# Side-chain swaps in a minibinder against a bacterial dioxygenase

A site built mostly from loops poses a mixed chemical problem. Nonpolar side chains lie among charged groups and exposed backbone, so a binder has to cover the greasy parts without leaving polar atoms cut off from both water and a partner. The site here belongs to a bacterial protein of the phytanoyl-CoA dioxygenase family, and the binder is a helical minibinder of 74 residues. All structures and outcomes are computed predictions, which real binding may not follow.

Target sequence: MTCGTVQRDCVNRRTSGNTSGKGTGARWKTRSRHPSSLQEDALLVPEGPRAFQVKPEAEAMIDVDAASVVSEFPGELSEEHLAQFEEFGYLAFENVLNADEVEAANSALTEITVGLLERAKRGEARITTREDATRNYAGVQVIDPELNYGIHFEAGIDPLSMDPWVAETKFRKLHGYHQAHPVFVHLATEHPNIVGPMAKVIGEEVILKAEMALSKPPFIGSEKPWHQDNAYFNWLPLEKVATAWIALDDATIENGCMHVLPGGHKLGALRHHHTIDCEILPDRFDRSQGVAIPMKAGAVMFFSAMLPHQTPPNITAERRRALQFQYRGETTVQVSKEEFGEVFSEVDGTPASCALAYENG

Starting binder: MTLLEITPEDNGKTMSQLIAAFLQKTEARDDLTPEERKEAAEDFFEQLAEHARATGLFTEEEVARIAAAYLKSL

A model of the two together, with the target as the first chain:
């Protein structure tokens, strides 16, 4: 037995995260206040980590069966869907993209990745390598010098030593690529079944903040441990940042489907630390409450940037590809790392972002 | 048949990194028969299981699941 935790555990941990002033331009200096937790009455609650106790009067039981439903895409979100998003922190739908759209997206990914790798073999791309073998993000990066989109590989993969068509099957992450192909311009900035729901859950018109293609290659696709996307950002207010995760292959527990903590977006900022990657401290929530959300190709999950989530490794013979488009509301403002640390902090004022998370080796 | 030997110098590596190194070795050997590929994989995954026991960085259950999937894929 005991195997329930295997699906949710972060077995290979990284000891470093995204700590770059270049990416955000922000600085960390001061703590901020968490007003809601200073006013709690003393009520009888079960023993648990103090950092995770919530106001008893405000906490409702999460219906796990309802939270795990992946339903048919309705075309437009109703008020009931918006209430569900507020309660759970995410919505998941089948058939948001049709089969032709999934095929077009996969073909476009192959086209731009093989093309960039071919140019790299001709010396027409920028190559960087991170040597820290203890991190999931270590390894080779191949970057387009004009549009600055890049392919990341796991440590131990040398994409320039192999045929570009072979190397393409082994990438971990492609980032910043939407302007490299009209399929992605359309999907990320125009597609009514992506942009429409994003605008509804954010509550205003949205701007694409970032885009990734996340691939778990057969057998070597590494986990992404439990985190909140806002731990990597510096846009306020926090509730106006959200993500669309688009399955391009069937995503299963065995190949690294999304796992979420239903309602976890209400926990506020949770402290992160650097292991194999930047991840939430192990005692911040009961990881057995995580829910796996398998999704067929063409399905989409829309989720809050405050939602704790993770993806396990791919232990199968087939790769699992997904697109991830991150959006901000048009009224959001970018702040310094110091200002962000005041807002994205735990009750005691400790900054929780990956830029200020402490090392844990 | 041993295509890759796991040593204590590998103690800082993840399971994915060790598997990637093995895959690179076996993919470079287009001369191997299917039986030789199976034997090499069994040797590697036995070493990986011993490494999991020695370091605690990942579990033998994880190794067994991946080994079964890989051997089935051959």
């Amino acid at each position: 037995m005991t195997c329930g935790t295997v699906q949710r555990d972060c077995v290979n941990r990284r000891t470093s995260g995204n700590t770059s002033g270049k990416g955000t331009g922000a600085r960390w200096k001061t703590r901020s206040r968490h007003p809601s937790s200073l006013q709690e009455d003393a009520l009888l609650v079960p023993e648990g980590p103090r950092a995770f106790q919530v106001k008893p009067e405000a906490e409702a039981m999460i219906d796990v069966d309802a939270a795990s439903v992946v339903s048919e895409f309705p075309g437009e979100l109703s008020e009931e869907h918006l209430a569900q998003f507020e309660e759970f922190g995410y919505l998941a739908f089948e058939n948001v993209l049709n089969a032709d759209e999934v095929e077009a997206a996969n073909s476009a990914l192959t086209e731009i990745t093989v093309g960039l790798l071919e140019r790299a073999k001709r010396g027409e791309a920028r190559i960087t390598t991170r040597e820290d073998a203890t991190r999931n993000y270590a390894g080779v990066q191949v970057i387009d010098p004009e549009l600055n989109y890049g392919i990341h590989f796991e440590a131990g993969i040398d994409p320039l030593s192999m045929d570009p068509w072979v190397a393409e099957t082994k990438f971990r992450k492609l980032h910043g690529y939407h302007q490299a192909h009209p399929v992605f311009v359309h999907l990320a900035t125009e597609h009514p079944n992506i942009v429409g729901p994003m605008a509804k859950v954010i509550g205003e018109e949205v701007i694409l903040k970032a885009e990734m293609a996340l691939s778990k290659p057969p057998f070597i696709g590494s986990e992404k441990p439990w985190h909140q996307d806002n731990a990597y950002f510096n846009w306020l207010p926090l509730e106006k940042v959200a993500t669309a995760w688009i399955a391009l292959d069937d995503a299963t527990i065995e190949n690294g489907c999304m796992h979420v903590l239903p309602g976890g977006h209400k926990l506020g900022a949770l402290r992160h630390h650097h292991t194999i990657d930047c991840e939430i401290l192990p005692d911040r929530f009961d990881r057995s409450q995580g829910v796996a959300i398998p999704m067929k190709a063409g399905a989409v999950m829309f989720f809050s940037a405050m939602l704790p989530h993770q993806t396990p490794p791919n232990i199968t013979a087939e790769r699992r590809r997904a697109l991830q488009f991150q959006y901000r509301g048009e009224t959001t403002v970018q702040v310094s790392k110091e200002e962000f640390g005041e807002v994205f902090s735990e009750v005691d004022g400790t900054p929780a972002s990956c830029a200020l998370a402490y090392e844990n080796g | 048949m041993t295509l890759l030997e796991i040593t204590p110098e590998d103690n800082g590596k993840t399971m994915s990194q060790l598997i990637a190194a093995f895959l690179q070795k076996t993919e470079a050997r287009d001369d191997l028969t299917p039986e030789e590929r199976k034997e090499a994989a069994e040797d590697f995954f036995e070493q990986l299981a011993e490494h999991a026991r020695a370091t605690g960085l990942f579990t033998e259950e994880e190794v067994a699941r991946i080994a079964a999937a890989y051997l089935k894929s051959l």

Initially, S16, I19 and A20 on binder helix 1 gather around target I220, with S16 hydrogen bonding to its backbone. Binder Q17 rests on target A155, and binder E27 forms a salt bridge with target K170. On binder helix 3, R65 and I66 meet target I315, and Y70 lies against target F219. Each round is compared with the parent, the best design up to that point.

## Round 1: M15I and E62Q

Together, M15I in helix 1 and E62Q in helix 3 are predicted to stabilize the complex. Neither binder position holds a lasting contact with the target before or after the swaps. The binder shifts on the site, but the contacts do not explain the gain. Both swaps are carried forward.

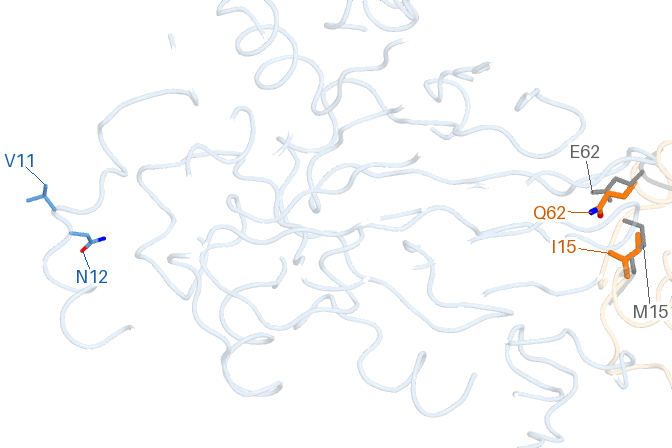
E62Q and M15I with target V11 and N12, showing old side chains in gray, new ones in orange and target residues in blue. Throughout, dashed lines are the polar contacts of just the one model drawn; a bond that most other predictions lack is treated as absent in the text.

## Round 2: L57R

With L57R, in a binder loop, predicted binding is essentially unchanged. Neither leucine nor arginine engages the target steadily, which may be why adding a charge matters so little. The parent is retained.

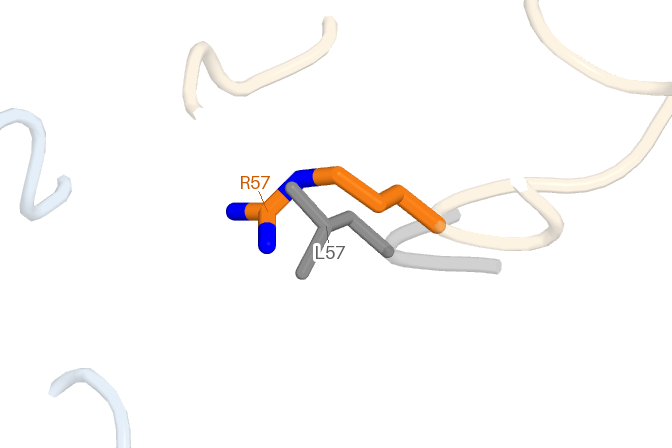
L57R, with no target residue near enough to be drawn.

## Round 3: I19M, L57R and I66L

When I19M in helix 1, L57R in the loop and I66L in helix 3 are combined, the modelled interaction gets stronger. Binder M19 keeps the contact with target I220, binder L66 keeps the one with target I315, and both now reach target F219. Binder R57 only grazes target E223 and I276.

Elsewhere, binder T14 and I15 come to rest on target I276 and P313, respectively. The hydrogen bond from binder S16 moves from the backbone of target I220 to that of G221, and binder Q17 leaves target A155. Methionine and leucine lack isoleucine's branch next to the backbone and may fit around the phenyl ring more easily, although no single swap can be credited. All three enter the parent.

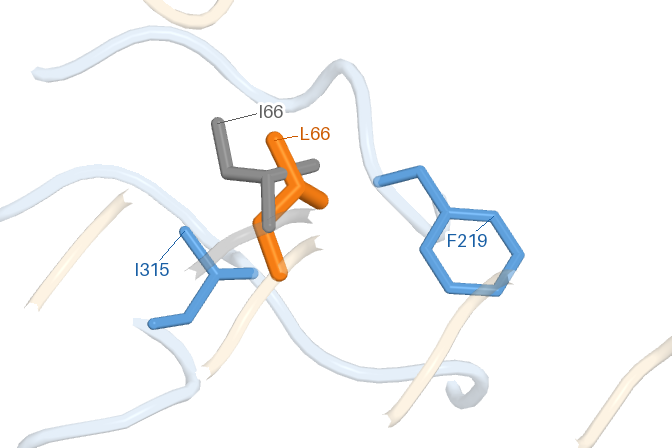
I66L with target F219 and I315.

## Round 4: R57D and Q62F

Pairing R57D in the loop with Q62F in helix 3 is predicted to diminish binding. Aspartate gives up arginine's light touch on target E223 and I276, whereas phenylalanine sits against target P313 and I315, which glutamine only brushes. The binder shifts: its S16 regains the bond to the backbone of target I220, but its Q24 loses the packing and backbone hydrogen bond it has with target G156 in the parent. The added nonpolar contact apparently fails to offset the other changes, and neither swap is kept.

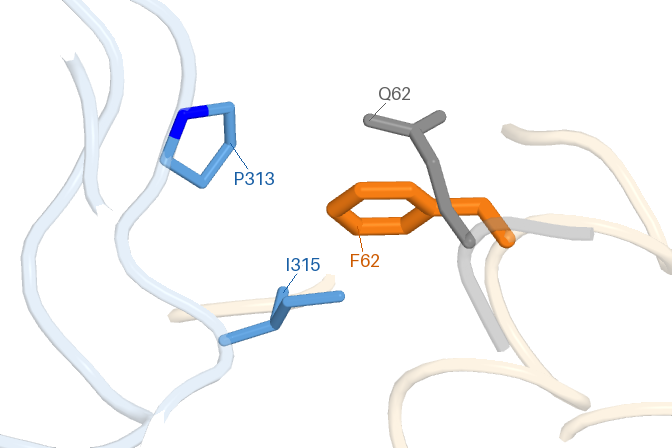
Q62F with target P313 and I315.

## Round 5: Q17N and Y70V

Predicted binding is greatly reduced by Q17N in helix 1 together with Y70V in helix 3. In the parent, binder Q17 skims target I276 and binder Y70 lies on target F219. The variant cannot be placed reliably on the target, so its contacts are unknown. Losing the aromatic ring is a plausible cause, but this round does not separate the swaps. Both are dropped.

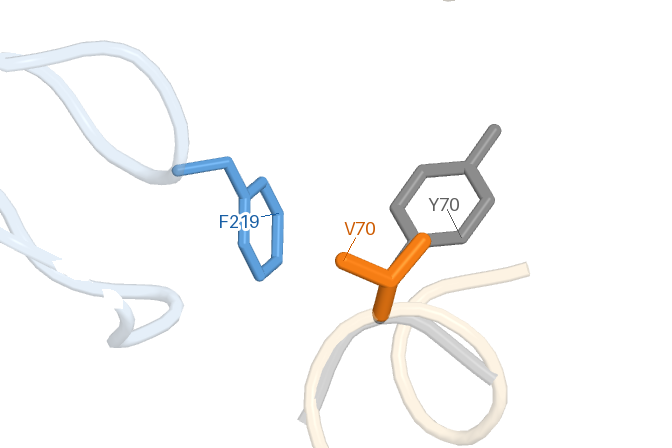
Y70V with target F219, the variant being superimposed on the parent's pose.

## Round 6: A20L

The single swap A20L, in helix 1, is predicted to boost binding. Alanine reaches only target I220, while leucine spans I220 and I157, on separate target loops. The larger aliphatic side chain probably shields more nonpolar surface from water. This variant becomes the parent.

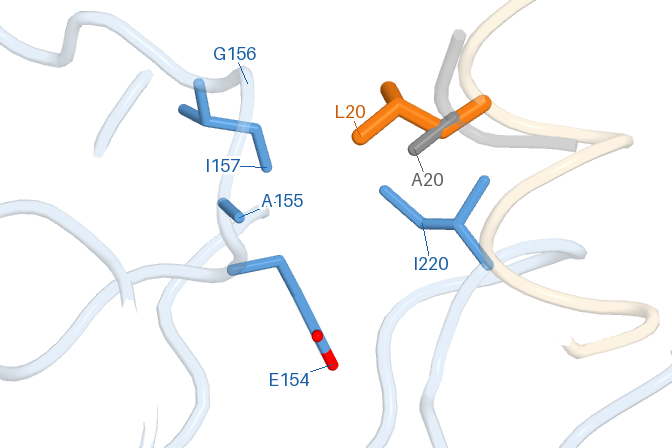
A20L with target E154, A155, G156, I157 and I220.

## Round 7: S16L, R57F and R65Y

With S16L in helix 1, R57F in the loop and R65Y in helix 3, the modelled interaction gets much weaker. The parent's S16 nestles against target I220 and S222 and hydrogen bonds to the backbone of target G221. Its R57 brushes target I276, and its R65 forms a salt bridge with target E254. No dependable binding arrangement emerges for the variant. Leucine cannot make serine's hydrogen bond and may crowd the target loop, though the other swaps could contribute. The parent stands.

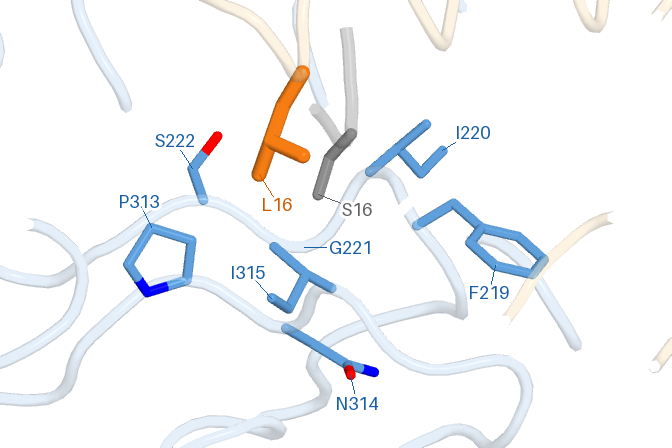
S16L with target F219 to S222 and P313 to I315.

## Round 8: R65L and Y70K

Two swaps in helix 3, R65L and Y70K, are jointly predicted to destabilize the complex. Binder L65 lies against target I253 and E254 without a salt bridge, and binder K70 scarcely reaches target F219.

As the binder shifts, its I15 gains packing and a backbone hydrogen bond with target E223, and its R57 backbone bonds to target W226. However, binder S16 and Q24 lose their bonds to target G221 and G156, and binder M19 leaves target I220. Charged lysine may be a poor substitute for a ring beside target F219, but its effect is not isolated. Neither swap is adopted.

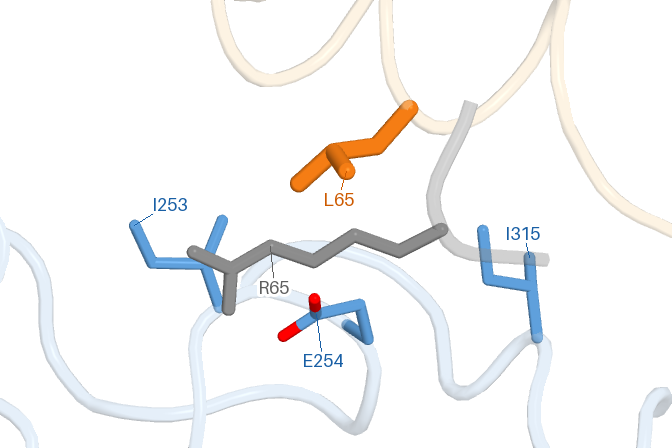
R65L with target I253, E254 and I315, the parent being superimposed on the new pose.

## Round 9: E5T, E9D and L20A

Combining the loop swaps E5T and E9D with L20A in helix 1 reduces predicted binding. Binder positions 5 and 9 have no persistent target contact in either form. Alanine at position 20 retains target I220 but loses I157. Because this reverses round 6, the missing leucine is the likeliest cause. The parent is kept.

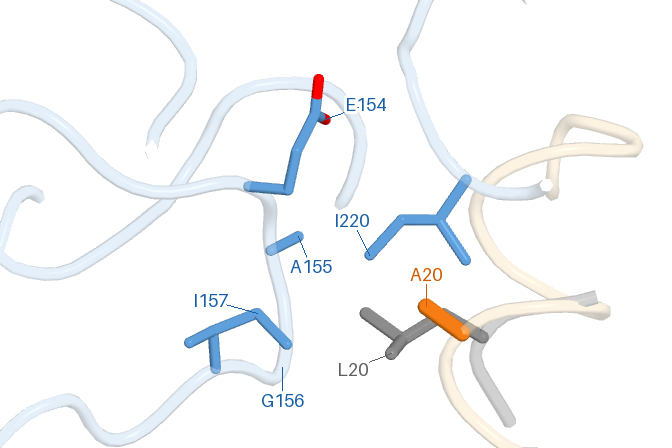
L20A with target E154, A155, G156, I157 and I220.

## Round 10: L23Y

On its own, L23Y in helix 1 is predicted to diminish binding sharply. Leucine only grazes target I220, whereas tyrosine presses against it and hydrogen bonds to target K170. Binder L20 also gains target E154, and binder S73 gains target F219. Yet binder S16 and M19 both lose their packing against target I220. The bulky ring may displace neighbours whose fit is worth more than the new contacts. The swap is discarded.

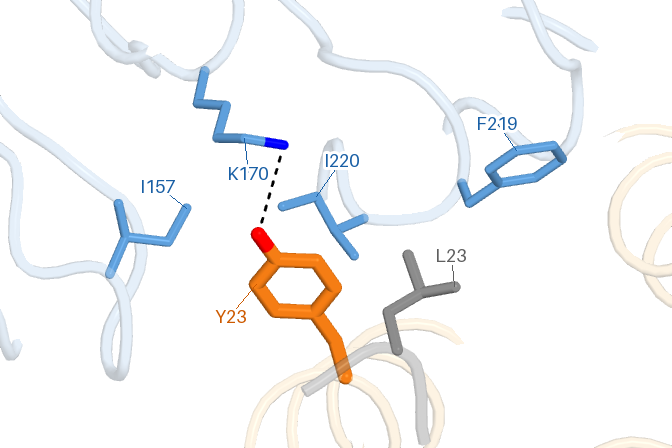
L23Y with target I157, K170, F219 and I220.

## Round 11: Y70I

The modelled interaction becomes far weaker with Y70I in helix 3. Isoleucine still meets target F219, and binder A69 now does too, so the contacts alone do not explain the loss. One inference is that a flat aromatic ring complements phenylalanine better than a branched aliphatic group does, which also fits rounds 5 and 8. Tyrosine stays.

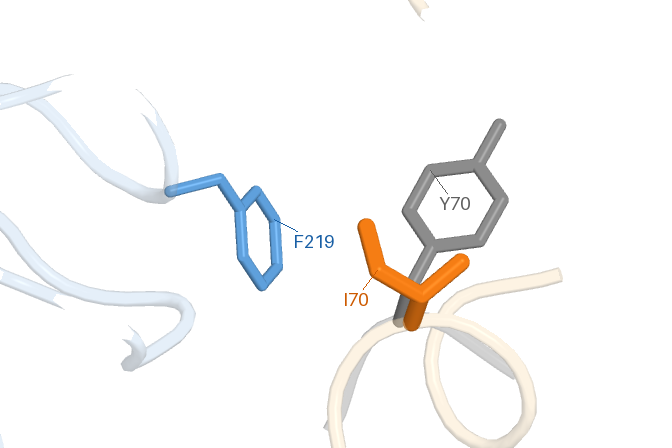
Y70I with target F219.

## Round 12: S16F and Y70L

S16F in helix 1 plus Y70L in helix 3 is predicted to destabilize the complex severely. The binder adopts a different pose, in which its F16 spreads over target F219 to S222 and P313, with no hydroxyl to bond to the backbone. Binder L70 has no stable target contact. Either swap could be responsible, and the broader coverage does not rescue the design. The parent remains.

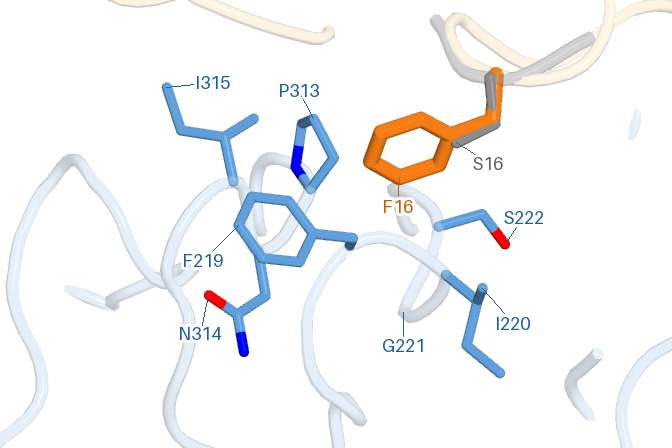
S16F with target F219 to S222 and P313 to I315, the parent being superimposed on the new pose.

## Round 13: K38Q and R65Q

After K38Q in helix 2 and R65Q in helix 3, predicted binding is about the same. Binder position 38 has no lasting target contact either way. At position 65, glutamine trades the salt bridge with target E254 for packing against target I315, suggesting that this charge pair is replaceable. The swaps are not carried forward.

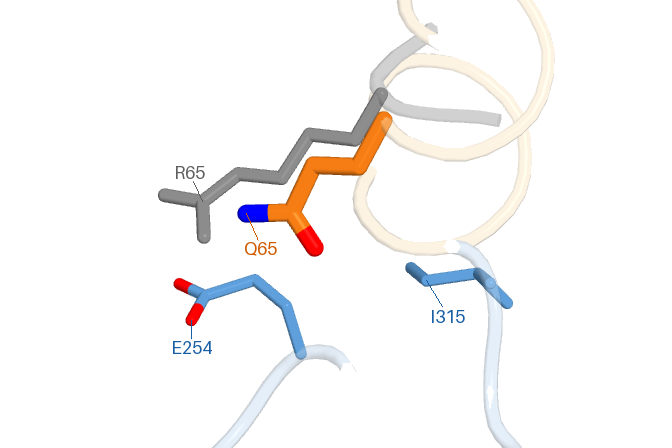
R65Q with target E254 and I315.

## Round 14: Q24A and A69V

Introducing Q24A in helix 1 and A69V in helix 3 greatly reduces predicted binding. Binder A24 cannot keep the hydrogen bond to the backbone of target G156. Binder V69 presses on target F219, T316 and A317, which alanine only skims. The lost bond, crowding by valine, or both may account for the drop. Both swaps are rejected.

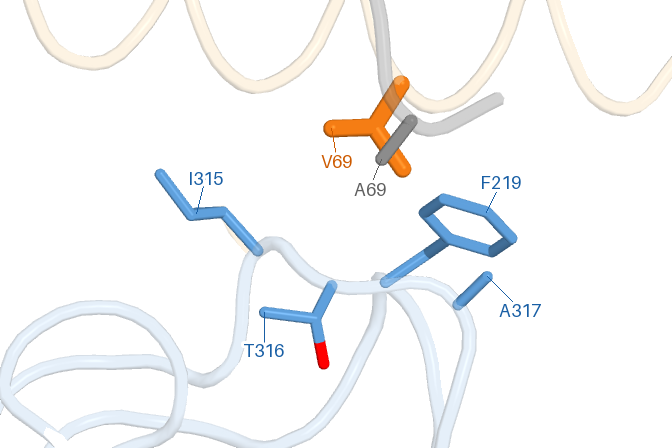
A69V with target F219, I315, T316 and A317.

## Round 15: I15A and S16V

The adjacent helix 1 swaps I15A and S16V make the modelled interaction much weaker. Binder A15 loses target P313, and the pose shifts. Binder V16 still touches target I220 and S222 but cannot hydrogen bond to G221. Every replacement of binder S16 thus accompanies a large loss, which points to a role for its hydroxyl, although none is tested alone. The parent is unchanged.

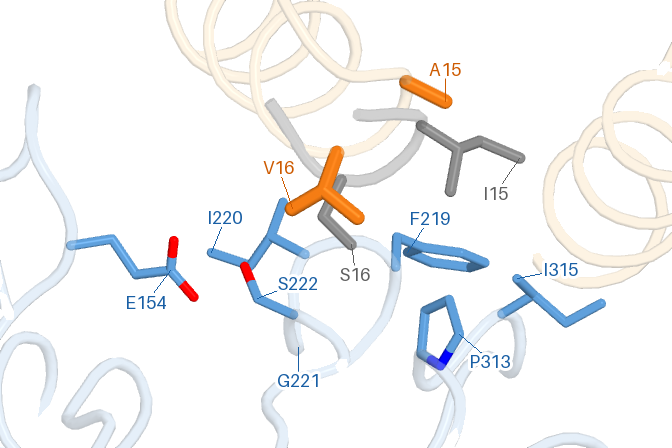
S16V and I15A with target E154, F219 to S222, P313 and I315.

## The resulting design and what the target favors

The best design is that of round 6, carrying M15I, I19M, A20L, L57R, E62Q and I66L. Its predicted binding is greatly improved over the start, and its interface is modelled with confidence.

Final binder: MTLLEITPEDNGKTISQLMLAFLQKTEARDDLTPEERKEAAEDFFEQLAEHARATGRFTEEQVARLAAAYLKSL

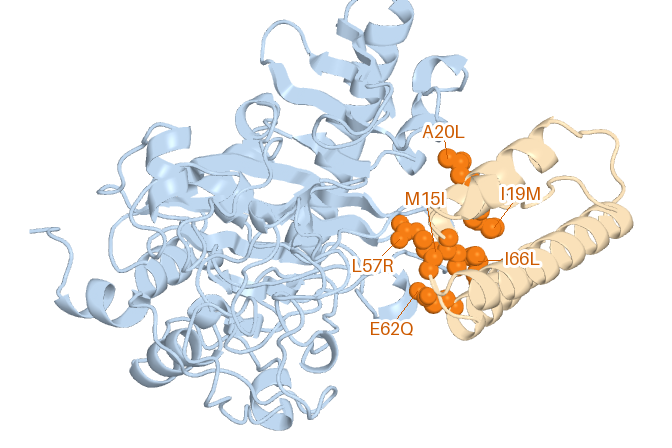
The final complex, with the target in pale blue, the binder in pale orange and side chains that differ from the start as orange spheres.

The predictions favor a nonpolar surface fitted around target F219 and I220. Flexible binder M19 touches both, binder L20 links I220 to target I157, and binder L66 links F219 to target I315. Binder I15 covers target P313. The clearest evidence, from single swaps, supports leucine over alanine at binder position 20 and tyrosine over isoleucine at position 70, beside target F219.

The predictions also appear to favor polar groups that bond to the target's backbone: a small serine at binder position 16 for target G221, and glutamine at position 24 for target G156. Charge seems less important, since glutamine can stand in for binder R65. Changes to avoid are tyrosine at binder position 23 and loss of the ring at 70 and, less certainly, nonpolar replacements at 16 or added bulk at 62 and 69. On this site, new contacts tend to be disfavored when they come at the cost of the existing packing and backbone hydrogen bonds.